Engineer: How does a nanobody hold a site where greasy side chains lie among polar helix residues, charged groups and loop backbone? That is the problem on our target, 5-carboxymethyl-2-hydroxymuconate Delta-isomerase from Gammaproteobacteria.

The target sequence is: MPHCIIEYSKTVELSPSRLVEAVHQAVLETALFDASHIKTRAMAYEHYQLADNSKEFIHVTVRLHSGRTIQQKQQLTAMILQSLENLSLTKITITVEAVDIDSNSYAKLVIV

The starting nanobody is: QVQLQESGGGLVQPGGSLRLSCAASGFTFSKYAMSWVRQAPGEGREWVSDIMGRRGMAFYADSVKGRFTIARDNVKNTLYLLMDSLKSDDTAVYYCARVEIGDDGDENNPYDHWGQGTQVTVSS

Here is the predicted structure of the unmutated complex.
């Protein structure tokens, strides 16, 4: 944990691998998480509707264990937003949220 | 062993300035987010400012925005707090703290190491 989930409009002029890298590096740079536990993925949407003047969207959800301070969560979302702003995209709405999971019901298995 | 050693506190008049330093040793300084936390007499600890690891993005409590500046020197392994326009309400012991790295958080205790503190007194 954390799981970084990127949803974006398929028509955005940015390679998906570059988008994943920008988010992954921003989360790493927070220094809140063990680097080996950060998981980042993206899914494109073909069908969507946005408010006025936006042609594109990127939405990032970071799912993390509960117990982080509000300041830590605000810093996390701000760093991701900054990293995406640095990509110099236009006519786009970018949103980021942090979502606590129930740590007591989380399960993980690593098969080597 | 992790060591954090604050310095630069003292007595100043209202409107004055101080620069606090925190010398860090025993760990890879640039890997960690660092914080300043203060404690006024008879009060709980109050978060003042955070600075992120490599890129140094900074965050501030509303009570100090525009007056305080946090900085880090990853070559000298030193954390700074530049305090301007000091008020009597800024009187406190100021602590350097290291933010814990992990999958879990503890919002009552987000830090794994603390310095000894340095006293800042603002009096007219």
């Amino acid at each position: 944990m954390p799981h970084c989930i990127i949803e974006y409009s398929k028509t955005v002029e940015l390679s998906p691998s570059r988008l994943v890298e920008a988010v992954h590096q921003a989360v790493l740079e927070t220094a809140l998480f063990d680097a080996s536990h950060i998981k980042t993925r993206a899914m494109a949407y073909e069908h969507y509707q946005l408010a006025d003047n936006s042609k594109e969207f990127i939405h990032v959800t970071v799912r993390l264990h509960s117990g982080r301070t509000i300041q830590q969560k605000q810093q996390l979302t701000a760093m991701i937003l900054q990293s995406l702003e640095n990509l110099s995209l236009t006519k786009i709405t970018i949103t980021v949220e942090a979502v606590d999971i129930d740590s007591n019901s989380y399960a993980k298995l690593v098969i080597v | 062993q992790v060591q954090l050693q604050e310095s630069g506190g003292g007595l100043v008049q209202p409107g004055g300035s101080l620069r606090l330093s925190c010398a860090a040793s025993g760990f890879t300084f640039s890997k960690y987010a660092m914080s300043w936390v203060r404690q006024a007499p008879g009060e709980g600890r109050e978060w003042v400012s955070d600075i992120m690891g490599r890129r140094g993005m900074a965050f501030y409590a509303d009570s100090v925005k525009g007056r305080f500046t946090i900085a880090r020197d990853n070559v000298k392994n030193t954390l700074y707090l530049l305090m301007d326009s000091l008020k009597s309400d800024d009187t406190a012991v100021y602590y350097c703290a290291r933010v814990e790295i992990g999958d879990d958080g503890d919002e009552n205790n987000p830090y794994d190491h603390w310095g000894q503190g340095t006293q800042v007194t603002v009096s007219s």

Analyst: It has to cover the nonpolar surface while finding partners for the polar groups it buries. All structures and outcomes here are computed predictions, and real binding may differ. Numbering runs sequentially along each chain, with no antibody scheme, and each nanobody mutant is compared with the baseline, the best design so far.

Engineer: What do K31D and F59N do together?

Analyst: K31 in CDR1 grazes target A31, while F59 in CDR2 rests on the target helix at Q75, A78 and M79. Predicted affinity is lower. The mutant cannot be placed reliably, so lost aromatic packing is only a plausible explanation.

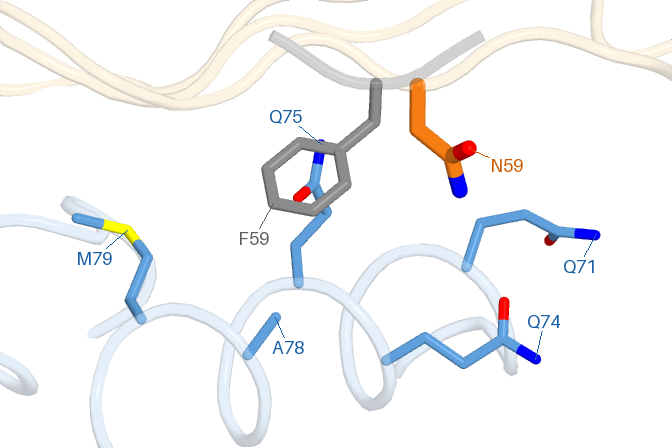
F59N near target Q71, Q74, Q75, A78 and M79, with the old side chain gray, the new one orange and target residues blue. Throughout, dashed lines are the polar contacts of just the one model drawn; the description keeps to bonds found in a majority of the models.

Engineer: And D50Q with D103Y?

Analyst: D50 in CDR2 hydrogen-bonds to target Q75, and D103 in CDR3 to target H37. The modelled interaction gets much weaker, with no dependable binding geometry. Larger side chains may disrupt those bonds, but the two effects cannot be separated.

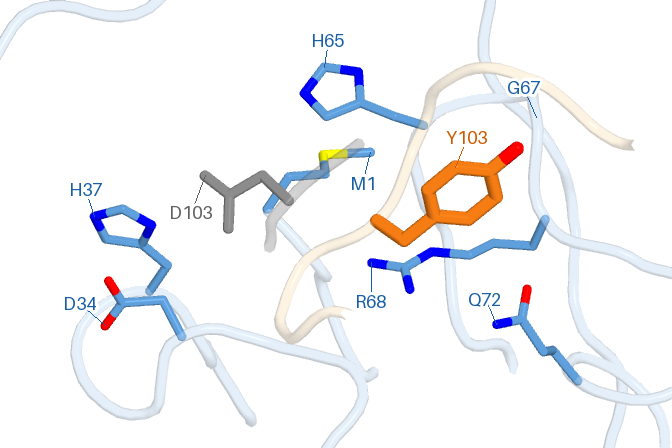
D103Y, laid onto the earlier design's pose, with target M1, D34, H37, H65, G67, R68 and Q72.

Engineer: What about K31D with N108D?

Analyst: K31 has just its light contact with target A31, and N108 in CDR3 has no consistent partner. This mutant ranks better and becomes the baseline. Neither new side chain adds a contact, though binder R54 gains a backbone hydrogen bond to target E29, so the cause is unclear. K31D being tolerated here suggests F59N was the earlier liability.

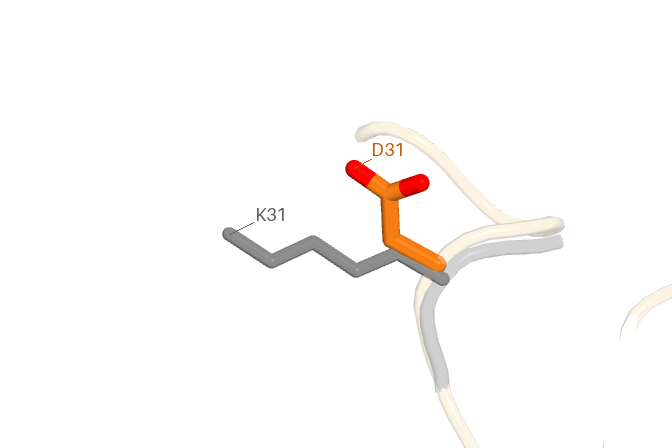
K31D, with no target residue close enough to be drawn.

Engineer: How does M57L fare?

Analyst: M57 in CDR2 lies against target A78, M79 and Q82. Predicted affinity decreases. Leucine keeps M79 and Q82 but misses A78. Binder M52 loses target L32, and target E29 trades its bond with binder R54 for a salt bridge with R55. Flexible methionine may follow this helix better than branched leucine.

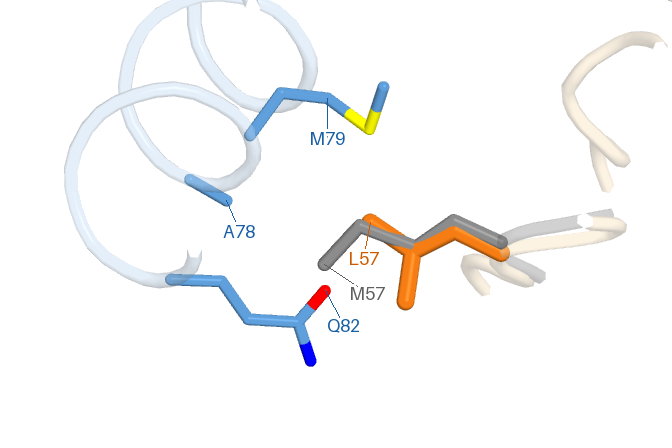
M57L with target A78, M79 and Q82.

Engineer: Suppose we combine D50S and F59Y.

Analyst: D50 bonds to target Q75, which F59 covers along with A78 and M79. The pair is predicted to weaken binding greatly. Serine hardly reaches Q75, and tyrosine retains only Q75. The binder's M52 contact with target L32 and R54 bond to target E29 also go. Serine is probably too short, and the added ring hydroxyl may suit the nonpolar patch poorly.

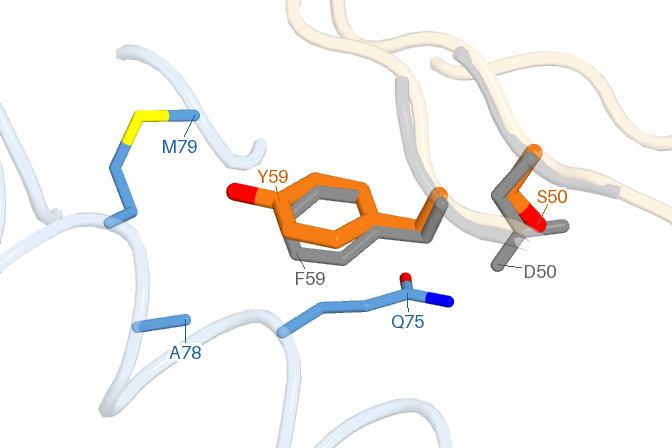
F59Y and D50S with target Q75, A78 and M79.

Engineer: What happens with F59L and D103P?

Analyst: F59 covers that same helical patch, and D103 bonds to target H37. Predicted affinity is far lower, and no trustworthy pose emerges. Leucine offers less surface, while proline removes the carboxylate and constrains the loop. Either could be responsible.

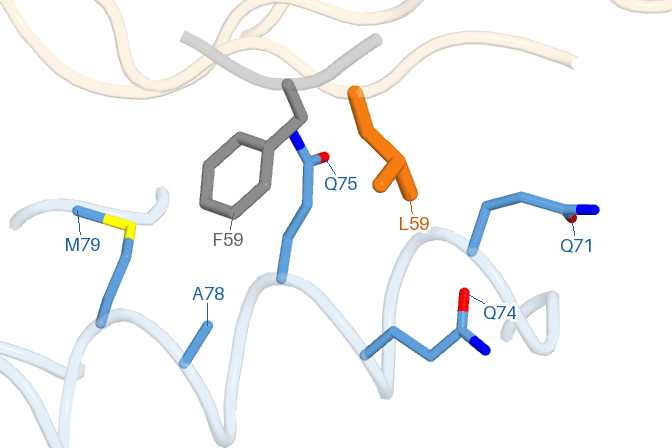
F59L with target Q71, Q74, Q75, A78 and M79.

Engineer: And D106N alone?

Analyst: D106 in CDR3 makes a backbone-to-backbone hydrogen bond with target G67. Predicted affinity is essentially unchanged, so the baseline stays. Asparagine keeps the bond, which presumably has no need of the side chain's charge.

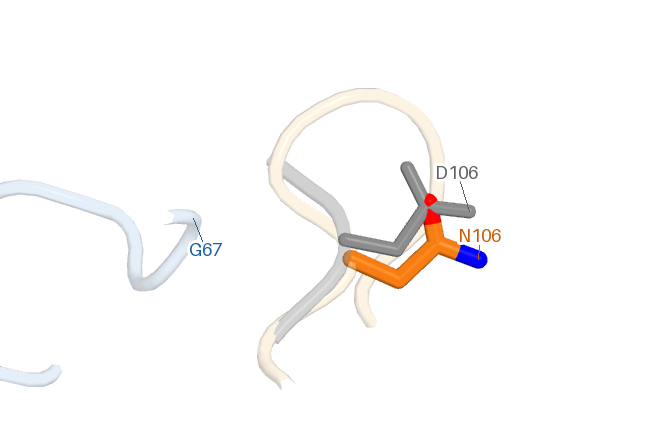
D106N with target G67.

Engineer: What do G105P and E107P do?

Analyst: G105 skims target S66, G67 and R68, while E107 pairs with the G67 backbone and leans on T69. The mutant ranks about the same and is not kept. Both prolines meet target G67, and P105 also meets R68. Binder E100 gains a backbone bond to R68, but those from positions 106 and 107 to G67 disappear. Gains and losses may cancel.

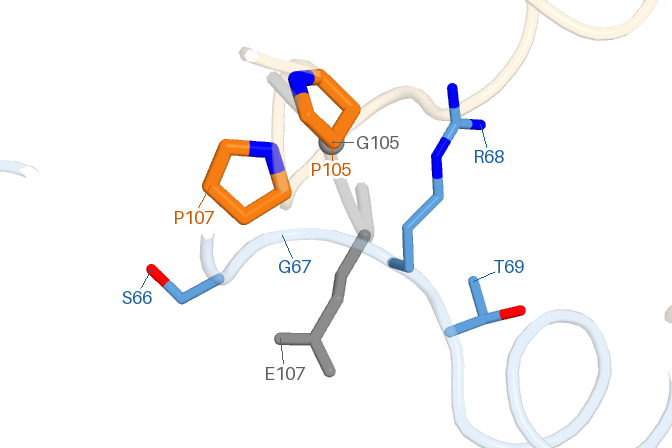
G105P and E107P with target S66, G67, R68 and T69.

Engineer: How about G102V?

Analyst: G102 in CDR3 uses its backbone to bond with target L32 and R68. The modelled interaction holds about level, and glycine stays. Valine preserves both bonds, suggesting there is room for a side chain but little for it to do.

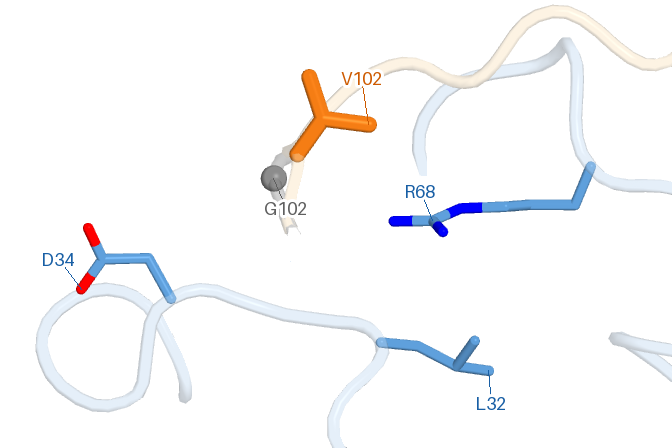
G102V with target L32, D34 and R68.

Engineer: And G105T?

Analyst: G105 only brushes the target loop from S66 to R68. Predicted affinity increases, and T105 joins the baseline. Threonine hydrogen-bonds to the target G67 backbone and sits against R68. Binder E100 gains a backbone bond to R68 and D103 reaches target H65, although D106 loses its G67 bond. The hydroxyl, which glycine and proline both lack, may make the difference.

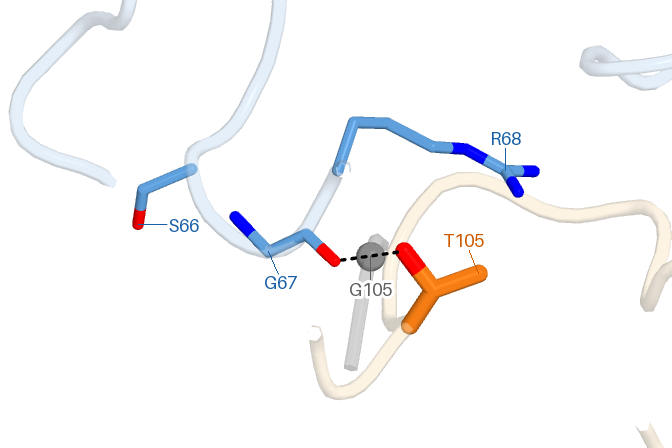
G105T with target S66, G67 and R68.

Engineer: What does F59D do?

Analyst: In this baseline F59 contacts target Q75 and A78. Predicted affinity decreases sharply. Aspartate scarcely meets Q75, and the nanobody shifts. It gains contacts with target E29 and D34 but loses the hydrogen bonds from binder G102 to target R68 and binder D103 to target H37. This single mutation suggests that the ring helps seat the whole interface.

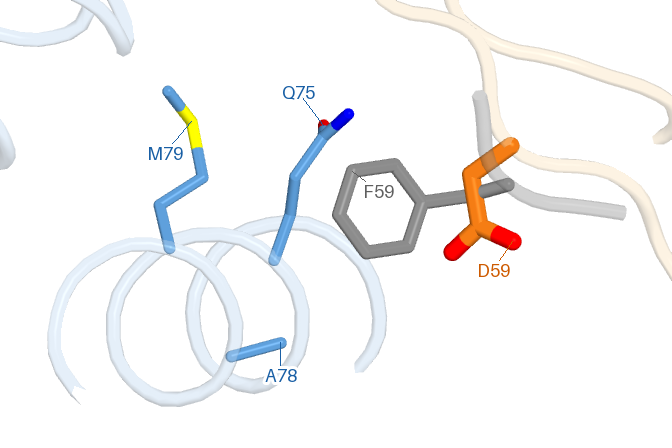
F59D with target Q75, A78 and M79.

Engineer: What about D31M with D103H?

Analyst: D31 grazes target A31, while D103 lies against target M1, H37 and H65 and bonds to H37. Predicted affinity is higher, and both mutations are carried forward. M31 still only grazes A31, and H103 touches the old partners lightly. Binder D104 gains a backbone bond with target M1, and binder R55 and I101 reach target E29 and D34, respectively. Meanwhile G102 loses its bond to target R68, and T105 leaves G67 and R68. CDR3 may settle more favorably overall, but neither mutation can be credited alone.

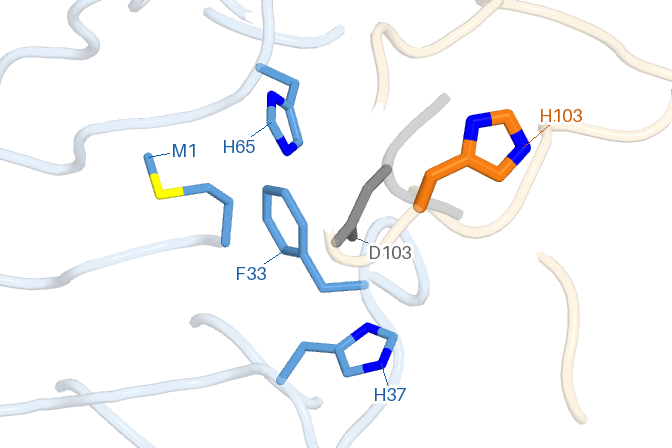
D103H with target M1, F33, H37 and H65.

Engineer: How do E100D and T105H compare?

Analyst: E100 bonds through its backbone to target R68, and T105 now rests on target K108. The mutant ranks worse. D100 keeps its bond, but H105 leaves K108 for faint contact with target H65 and S103. Binder D106 loses its bond to H65, and D104 bonds to target M1 through its side chain instead of its backbone. Histidine's bulk may unsettle the loop, though E100D could contribute.

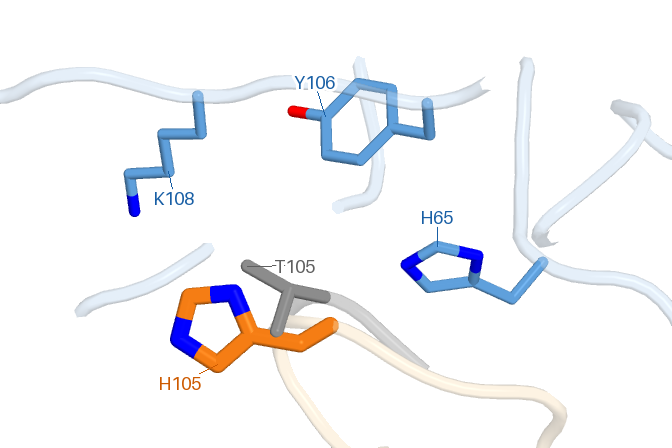
T105H with target H65, Y106 and K108.

Engineer: And D104E with T105P?

Analyst: D104 makes backbone bonds to target M1 and H65, contacts H37 and forms a salt bridge with K108, which T105 also touches. The modelled interaction gets far weaker. E104 finds no lasting partner, P105 lies on target H65, G67 and R68, and neighboring binder residues lose bonds to target L32, H65 and S66. Keeping the charge is evidently not enough here. The longer acid, the rigid proline or both may misalign the loop.

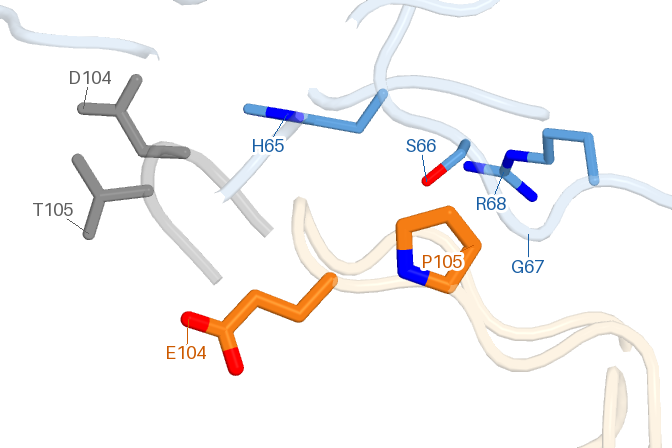
D104E and T105P, with the old binder laid onto the new pose, near target H65, S66, G67 and R68.

Engineer: What follows from G56H and I101Y?

Analyst: G56 in CDR2 has no regular target partner, and I101 in CDR3 sits against target F33 and D34. These mutations are predicted to weaken binding. H56 remains unengaged, and Y101 touches target A31 and F33. Binder G53 gains a backbone bond with target E29, but R55 loses E29 and F59 loses target A78. The larger ring might nudge CDR2, as might replacing its glycine.

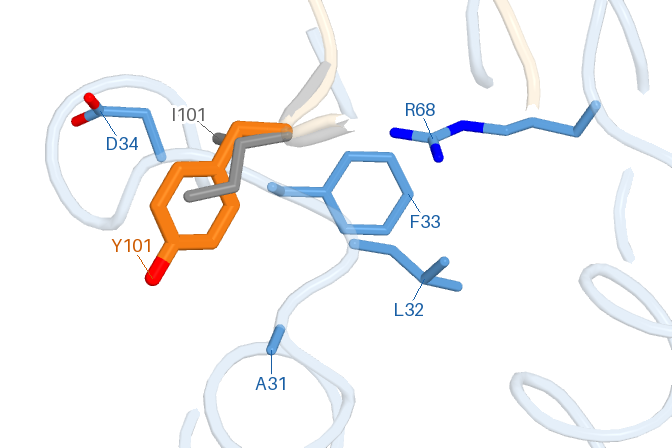
I101Y with target A31, L32, F33, D34 and R68.

Engineer: Consider D104F with D108F.

Analyst: D104 has its network around target K108. Binder D108 now forms a salt bridge with target R68 and a backbone bond with S66. The mutant ranks far worse. F104 meets target H65 and F108 meets G67 and R68, but both salt bridges vanish, along with hydrogen bonds to H65 and S66. Aromatic surface probably cannot replace charge pairing on this basic patch.

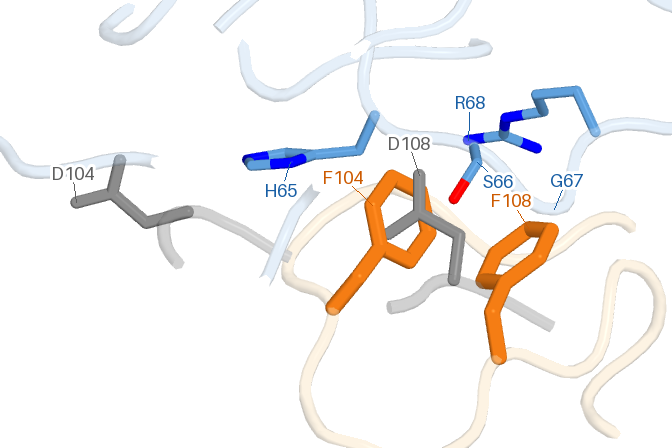
D104F and D108F, with the old binder laid onto the new pose, near target H65, S66, G67 and R68.

Engineer: And M31I with D104V?

Analyst: M31 brushes target A31, and D104 engages target M1, H37, H65 and K108. Predicted affinity is much lower. I31 keeps the light contact, but V104 moves to target G67 and R68. Neighboring loop residues gain contacts there too, while losing others with target K108, H65 and S66. Losing the aspartate is the likelier cause, though it is never mutated alone.

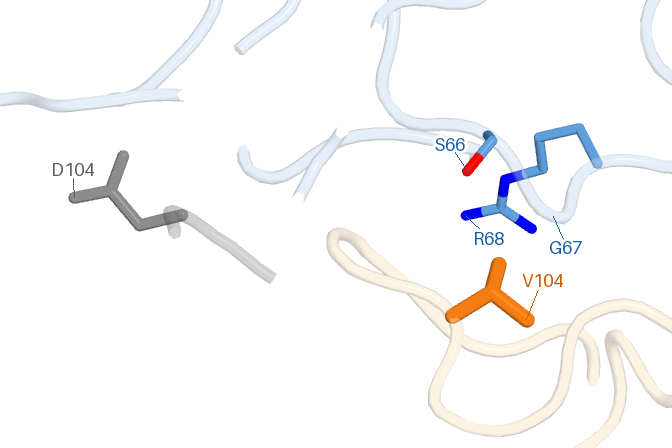
D104V, with the old binder laid onto the new pose, near target S66, G67 and R68.

Engineer: Which design ranks best overall?

Analyst: The one carrying K31M, D103H, G105T and N108D relative to the start. Its predicted affinity is far higher than the starting nanobody's, and its interface is modelled with confidence.

Its sequence is: QVQLQESGGGLVQPGGSLRLSCAASGFTFSMYAMSWVRQAPGEGREWVSDIMGRRGMAFYADSVKGRFTIARDNVKNTLYLLMDSLKSDDTAVYYCARVEIGHDTDEDNPYDHWGQGTQVTVSS

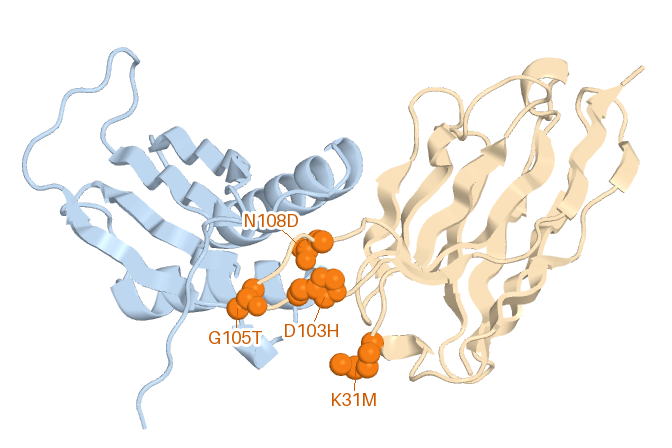
The whole final complex, with the target pale blue, the binder pale orange and side chains that differ from the start as orange spheres.

Engineer: So what does this target want from a binder?

Analyst: On the target helix from Q71 to Q82, the predictions favor nonpolar cover from binder W47, M52, M57 and especially F59, with D50 bonding to target Q75. Every mutant that replaces F59 ranks worse, as does leucine at 57.

Across the target loops, they favor a CDR3 that offers backbone hydrogen bonds and short acids, with binder D104 facing target K108 and binder D108 facing target R68. Isoleucine at binder position 101 covers target F33, and a small, polar threonine suits 105. Binder position 31 stays peripheral, while 102 and 106 bond through their backbones and tolerate the mutations tried. The predictions argue against putting a charge at 59, trading those acids for hydrophobic residues, or adding bulk that may displace the loop.